Side-chain choices in a minibinder against ribosomal protein uL23

The site on uL23, a protein of the bacterial large ribosomal subunit, posed a mixed chemical problem. Leucines, isoleucines and phenylalanines lay near a loop rich in lysine and arginine, so a binder had to cover nonpolar surface while leaving charged groups either paired or solvated.

Target sequence: MKQEKLSLNDVLIRPIITEKALILREQRKYVFEVNPLANKNLVKEAVEKLFNVKVEKVNILNMKPKPKRRGIFEGKTRSWKKAVVTLKEGYTIKELEGEH

Starting binder, 94 residues: MDPEAIFFKNWAGALIDDFEYAIYKFRNIATKEELEELKRVYRQTVKLYDEVGDFLLDYPNEKLTKKQQDDILKKLEYQTRVVQKYQKKYGIPQ

A model of the two together, with the target as the first chain:
């Protein structure tokens, strides 16, 4: 039976831009919220292709579901994952740096 | 389709969820001015989400220009800071 397929475009949801996450960028670590169906290999591939960088490793954390209210359904939120992406030496994600 | 535009749309979508929850959760504890700021920036985020979505639909074979990318990034970062300010002030985990 074929499992659900996850497009690379749907792997990365957003960067996490907390003070702690921004400090990690000094260590070439970028933090993203990622699709709960993503694994380390998909996250690596998505980051490398989207930002044209080389990834050294990915650490994934499973996070508690977020509460949310939409429409007539008050309910369980979907789980989410946090990925800490470490780039190989010499790489940064310039698309997230803007004008600083 | 432009992968960076999709990334920005996903980001805006996640912000919309955060704003909707914050406006609901803080409705009885935030000041009138704080709720007005949340709602105003929420509407800006919805507009941005729709504009990037329209770009993807109307120009499926084109990429955002560098100027467009920088403008969108600046908006998303501002909108993120606003919702994070209230999440931190009123204790929603980040």
């Amino acid at each position: 039976m074929k499992q659900e397929k996850l497009s690379l475009n749907d792997v990365l949801i957003r960067p996490i831009i907390t003070e702690k996450a921004l400090i990690l960028r000094e260590q070439r670590k970028y933090v993203f919220e990622v699709n709960p169906l993503a694994n380390k290999n998909l996250v690596k591939e998505a980051v490398e292709k989207l930002f044209n960088v080389k990834v050294e490793k990915v650490n994934i954390l499973n996070m508690k579901p977020k509460p949310k209210r939409r429409g007539i359904f008050e309910g369980k939120t979907r789980s989410w994952k946090k990925a800490v992406v470490t780039l190989k030496e010499g790489y940064t994600i310039k698309e997230l740096e803007g004008e600083h | 389709m432009d992968p960076e535009a999709i990334f920005f749309k996903n980001w805006a979508g996640a912000l919309i969820d955060d704003f909707e929850y914050a406006i609901y959760k803080f409705r009885n504890i935030a000041t009138k001015e704080e709720l007005e700021e949340l709602k105003r920036v929420y509407r800006q985020t919805v507009k941005l989400y729709d504009e990037v979505g329209d770009f993807l639909l109307d120009y499926p074979n084109e990429k955002l220009t560098k100027k467009q990318q920088d403008d969108i990034l600046k908006k998303l970062e501002y909108q993120t800071r606003v919702v994070q300010k209230y999440q931190k002030k009123y204790g929603i985990p980040q």

All structures and effects on binding here were computed, with an interface score standing in for measurement.

In the starting model, binder helix 1 supplied most of the interface. Its F7 sat among target L12, P15, F32, L50, F51 and L96, its N10 and W11 hydrogen-bonded to target backbone, and its D17 and D18 paired with basic residues. Helix 3 rested against target I17 and L96. Each candidate was built on and compared with the working design, meaning the best so far. Swaps always refer to binder residues.

The first candidate, G13S, ranked level with the start. Neither glycine nor serine at this helix 1 position made steady contact with the target, and the swap was not kept.

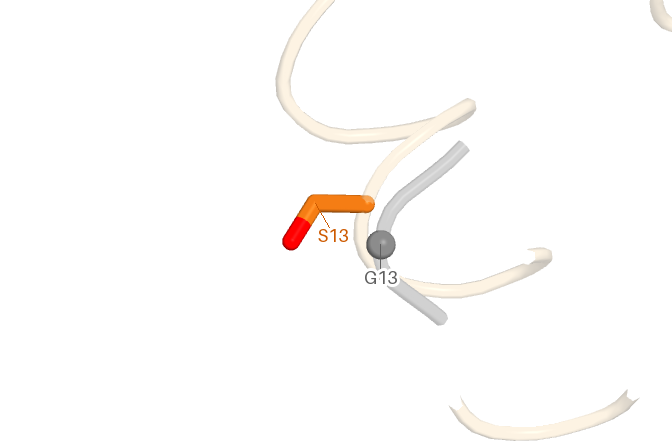
G13S, with no target residue near enough to draw; close-ups show old side chains in gray, new ones in orange and target residues in blue. In every panel, a dashed line is a polar contact in that particular model; the text counts only contacts that most of the models share.

I6L, D17F and E77D together were far inferior by the score. Originally, I6 had touched target N9, D17 had formed a salt bridge with target K68, and E77 had lain against target I17. Phenylalanine could not supply that charge pair, but the candidate had no reliable pose, so the cause stayed open.

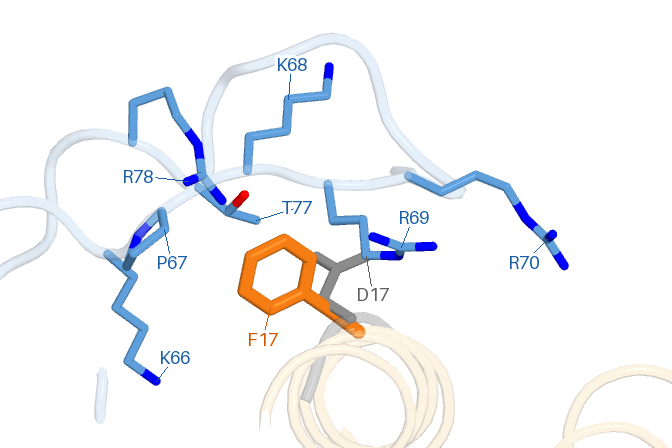
D17F beside target K66, P67, K68, R69, R70, T77 and R78.

A14V alone was predicted to be very harmful. The helix 1 alanine had nestled against target R14, and with valine the binder could not be placed with confidence. A beta-branched side chain probably needed more room than this spot offered, and valine also suits helices less well.

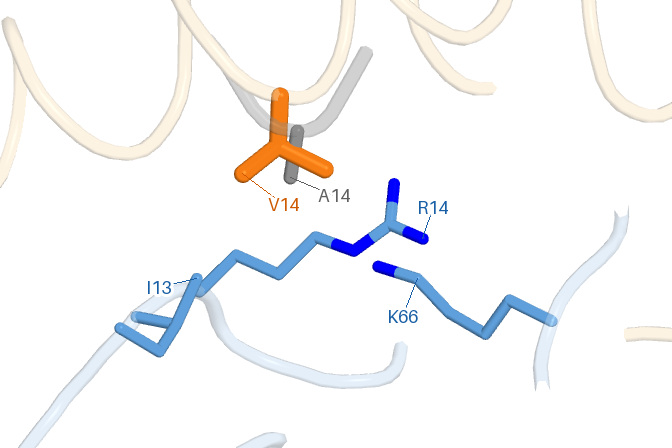
A14V with target I13, R14 and K66.

Combining L15Y, L73Y and E77V gave a much lower rank. L15 had only grazed target R14, while helix 3 residues L73 and E77 had met target L96 and I17, respectively. The tyrosines may have crowded the interface, though no trustworthy pose emerged to show it.

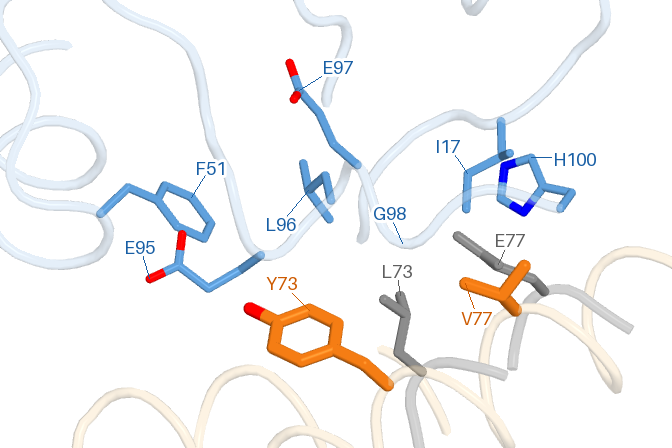
L73Y and E77V near target I17, F51, E95, L96 and H100.

The candidate with D17E, D18W and Y24W ranked far lower. The helix 1 aspartates had paired with target K68 and R14, and Y24 had leaned on target R69. Losing the charge at 18 was a plausible cost, but the new placement was uncertain and the swaps could not be separated.

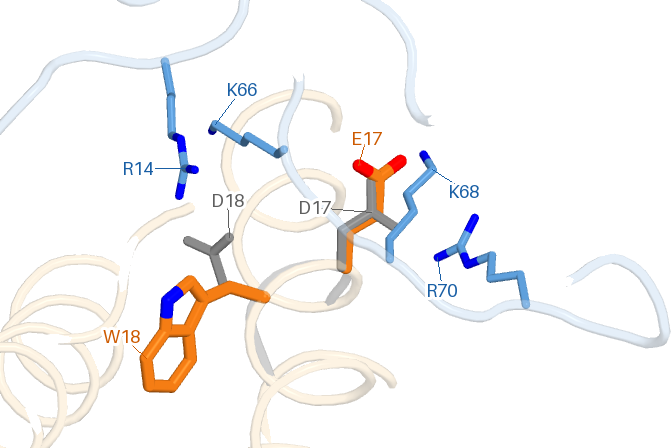
D17E and D18W laid onto the earlier design's pose, with target R14, K66, K68 and R70.

N10R, Y21A and L73R were jointly predicted to do great harm, and left no dependable pose. N10 had hydrogen-bonded to the backbone of target N9 and L12, a short reach that arginine would probably struggle to reproduce. The set also removed the ring lying on target P67 and K68 and put a charge where leucine had met target L96.

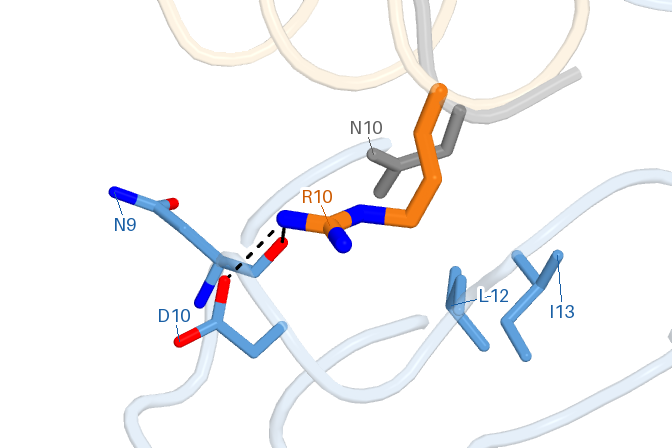
N10R with target N9, D10, L12 and I13.

On its own, D18H was far inferior by the score. Aspartate had formed a salt bridge with target R14, whereas the histidine version could not be positioned reliably. Histidine is bulkier and mostly neutral, which suggested that this arginine needed a compact, negative partner.

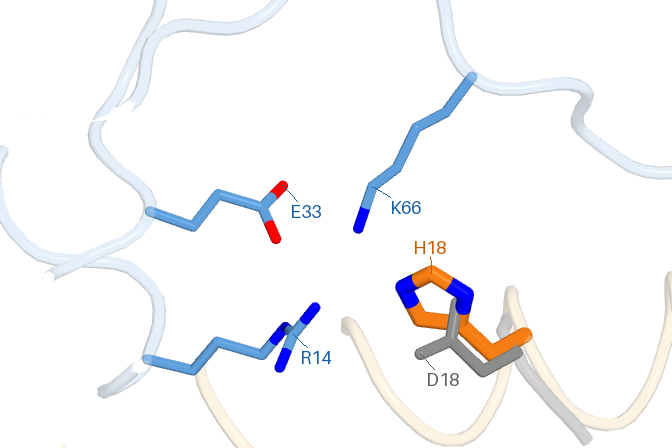
D18H with target R14, E33 and K66.

E20Q made little difference to the ranking. Acid and amide alike only brushed target R69 from helix 1, so this charge seemed dispensable. The start remained the working design.

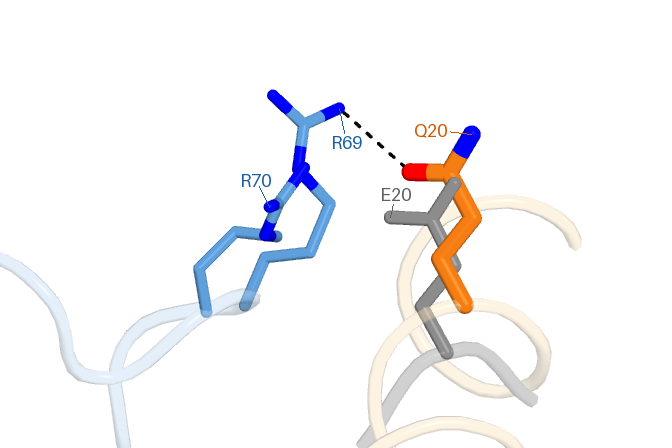
E20Q near target R69 and R70.

E77F ranked far higher and became the working design. On helix 3, glutamate had rested against target I17; phenylalanine kept that contact and also reached target L96 and H100. The likely benefit was a broad nonpolar ring covering hydrophobic surface, where a carboxylate would be costly to strip of water. Meanwhile, binder F7 gave up target L96 and picked up target R14.

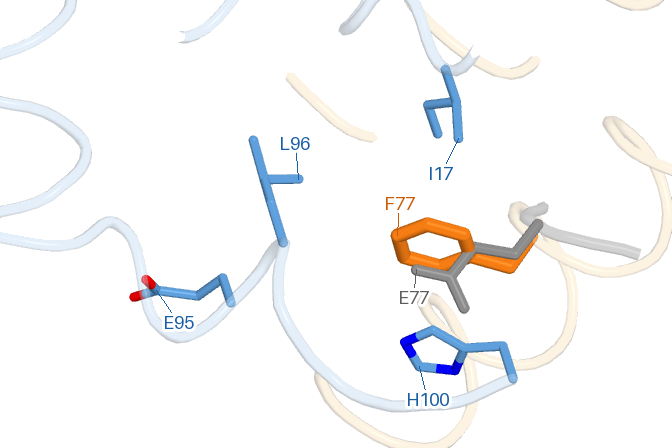
E77F with target I17, E95, L96 and H100.

E4M, Y21E and F26T, all on helix 1, were together superior by the score and were carried forward. E4 had touched target L50 while lying close to the like charge of target E95. Methionine removed that repulsion and lay against target L50, F51 and E95. Position 21 exchanged its packing on target P67 and K68 for a glancing contact with R69, position 26 stayed off the interface, and binder Q94 gained a backbone hydrogen bond to target K66. M4 offered the most natural explanation, but it was never tested alone.

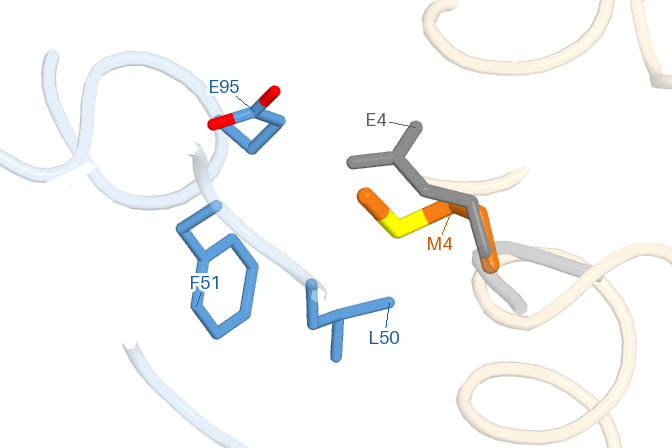
E4M with target L50, F51 and E95.

F7Y, A14T and Q94R ranked far below this working design. Tyrosine kept most of the contacts of F7 but lost target F32, while threonine still met target R14. At the binder's C terminus, R94 traded the bond to target K66 for a salt bridge with target E33, close to the positive target R14. Binder N10 also lost its bond to target L12, and binder L73 left target H100. An awkward hydroxyl, crowding or repulsion could each have contributed.

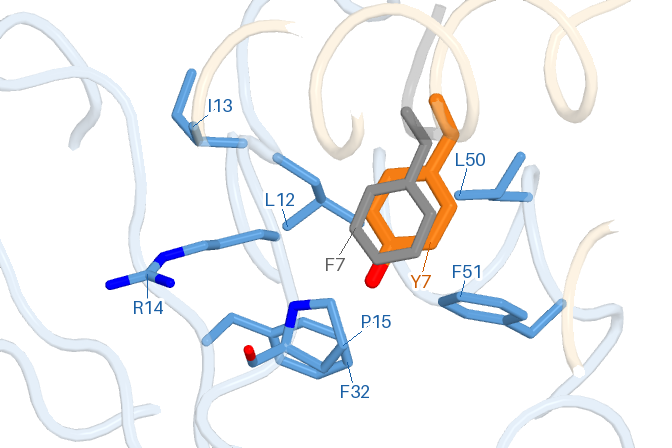
F7Y among target L12, I13, R14, P15, F32, L50 and F51.

A14Y, E20D and F77Y were predicted to be strongly harmful as a set. Y14 spread onto target I13 as well as R14, and D20 replaced a backbone hydrogen bond to target R69 with a salt bridge to R70. Y77 kept target I17 and hydrogen-bonded to target R25 and the L96 backbone, but no longer packed against L96 or H100. Binder N10 lost its backbone bonds and its contact with target I13, perhaps displaced by the large ring at 14. The new polar contacts apparently did not compensate.

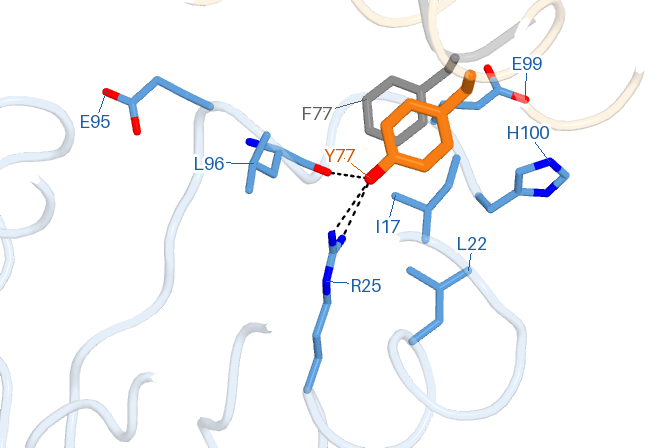
F77Y with target I17, R25, L96, H100 and nearby residues.

With P3L, F77Q and Q94H, the rank fell sharply. L3 gained contact with target K49, but Q77 merely skimmed target I17, L96 and E99, and H94 lost the bond to target K66. Binder L73 and R81 also let go of target H100. Given the earlier effect of E77F alone, losing the ring was the leading suspect.

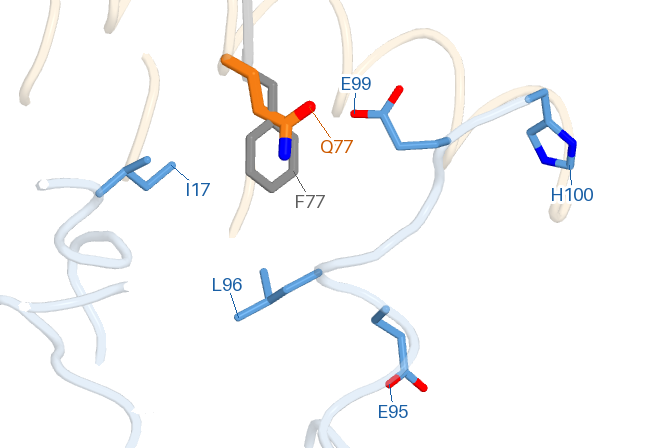
F77Q with target I17, E95, L96, E99 and H100.

I6V, F19Y and E21Y came out about even and were not adopted. Valine still touched target N9, and position 19 remained out of contact. The restored Y21 again lay on target P67 and K68, while binder Q94 lost its bond to target K66. These loop contacts may have been minor, or may have offset each other.

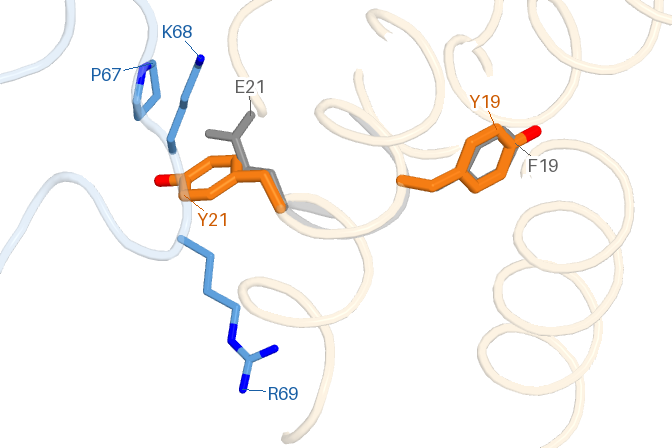
E21Y and F19Y with target P67, K68 and R69.

Y49A was predicted to be harmless, though no improvement. This helix 2 position had no lasting target contact with either side chain, which probably explained why so large a truncation was tolerated.

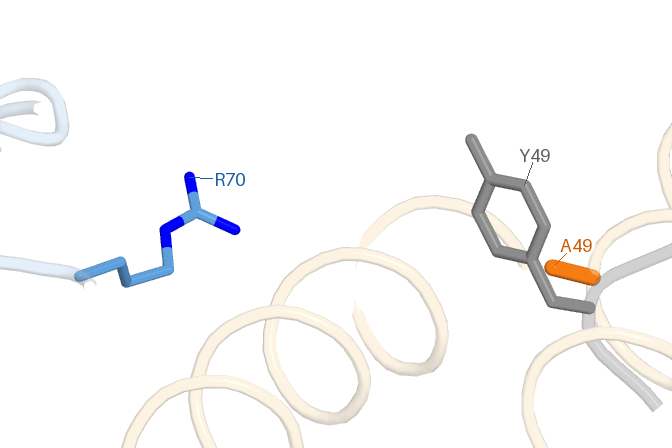
Y49A with target R70.

I6S left the rank essentially unchanged. Serine touched target N9 as isoleucine had, suggesting that this contact did not need a large hydrophobic group.

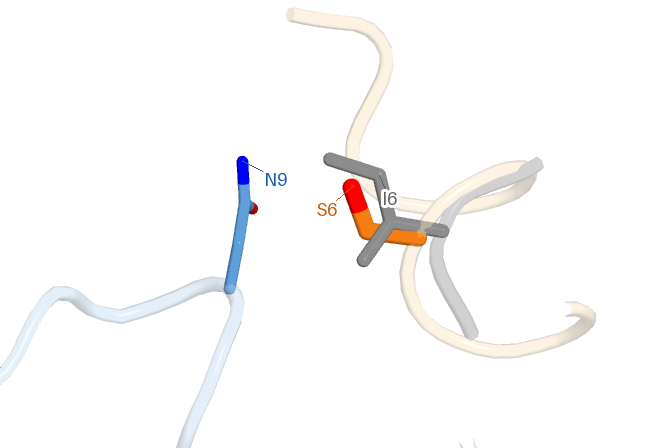
I6S beside target N9.

P93Q was neutral by the score. Neither residue engaged the target from the binder's tail. Hydrogen bonds from binder R81 to target H100 and from binder Q94 to target K66 disappeared, implying that neither was essential.

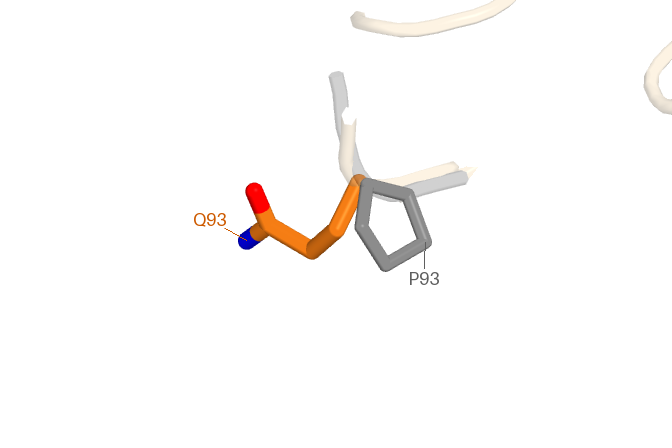
P93Q, with no target residue close enough to draw.

The combination of W11F, L73K and R81N proved far inferior by the score. F11 retained the backbone hydrogen bond with target I13 and the packing on target R14, P15 and I17, albeit with a smaller ring. K73 exchanged packing on target E95 and H100 for a bond to the target E97 backbone. N81 bonded to and rested on target H100, whose backbone R81 had bound, and binder F7 shifted from target R14 to L96. With so much preserved, the contacts did not clearly explain the size of the drop.

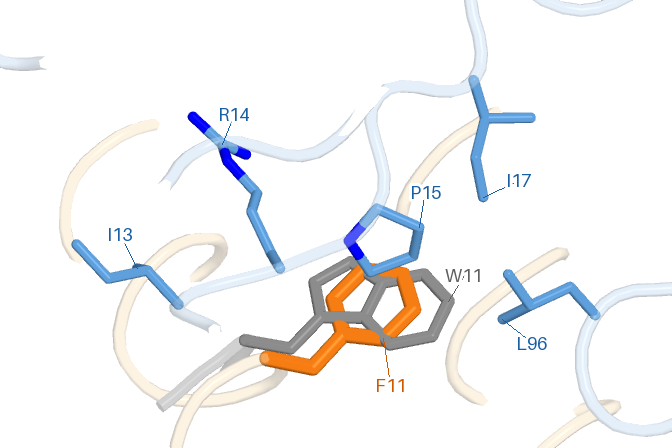
W11F with target I13, R14, P15, I17 and L96.

I6Q ranked alongside the working design and did not replace it. Glutamine maintained the contact with target N9, which binder M1 now also touched, again pointing to a permissive position.

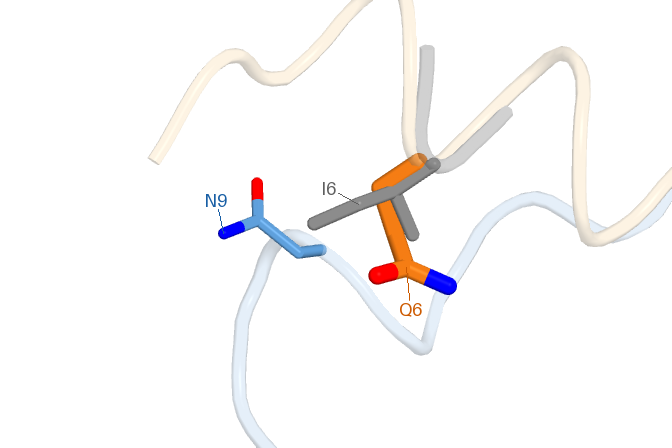
I6Q beside target N9.

The best design overall carried E4M, Y21E, F26T and E77F, ranked far above the start, and had a confidently predicted interface.

Final sequence: MDPMAIFFKNWAGALIDDFEEAIYKTRNIATKEELEELKRVYRQTVKLYDEVGDFLLDYPNEKLTKKQQDDILKKLFYQTRVVQKYQKKYGIPQ

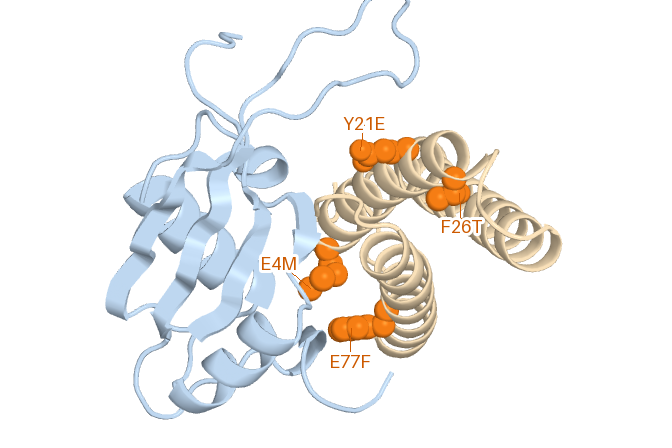
The final complex, with the target in pale blue, the binder in pale orange and side chains that differ from the start as orange spheres.

For this target, the predictions favored nonpolar coverage from both contacting helices. The clearest preference was for phenylalanine at binder position 77, against target I17, L96 and H100. Binder M4 and F7 covered the patch around target L50 and F51, W11 lay over target R14, P15 and I17, and L73 met target E95 and H100, although these four were changed only in combinations. Around target R14, single swaps supported a small alanine at binder position 14 and a negative aspartate at 18. The short amide of binder N10 appeared well suited to bonding with the target backbone.

The predictions argued against added bulk at binder position 14 or loss of the acid at 18 and, less directly, against polar groups at 7, 73 and 77 or an acid beside target E95. Binder position 6 accepted varied side chains, and the swaps tried at 13, 49 and 93, like E20Q, were predicted to be harmless.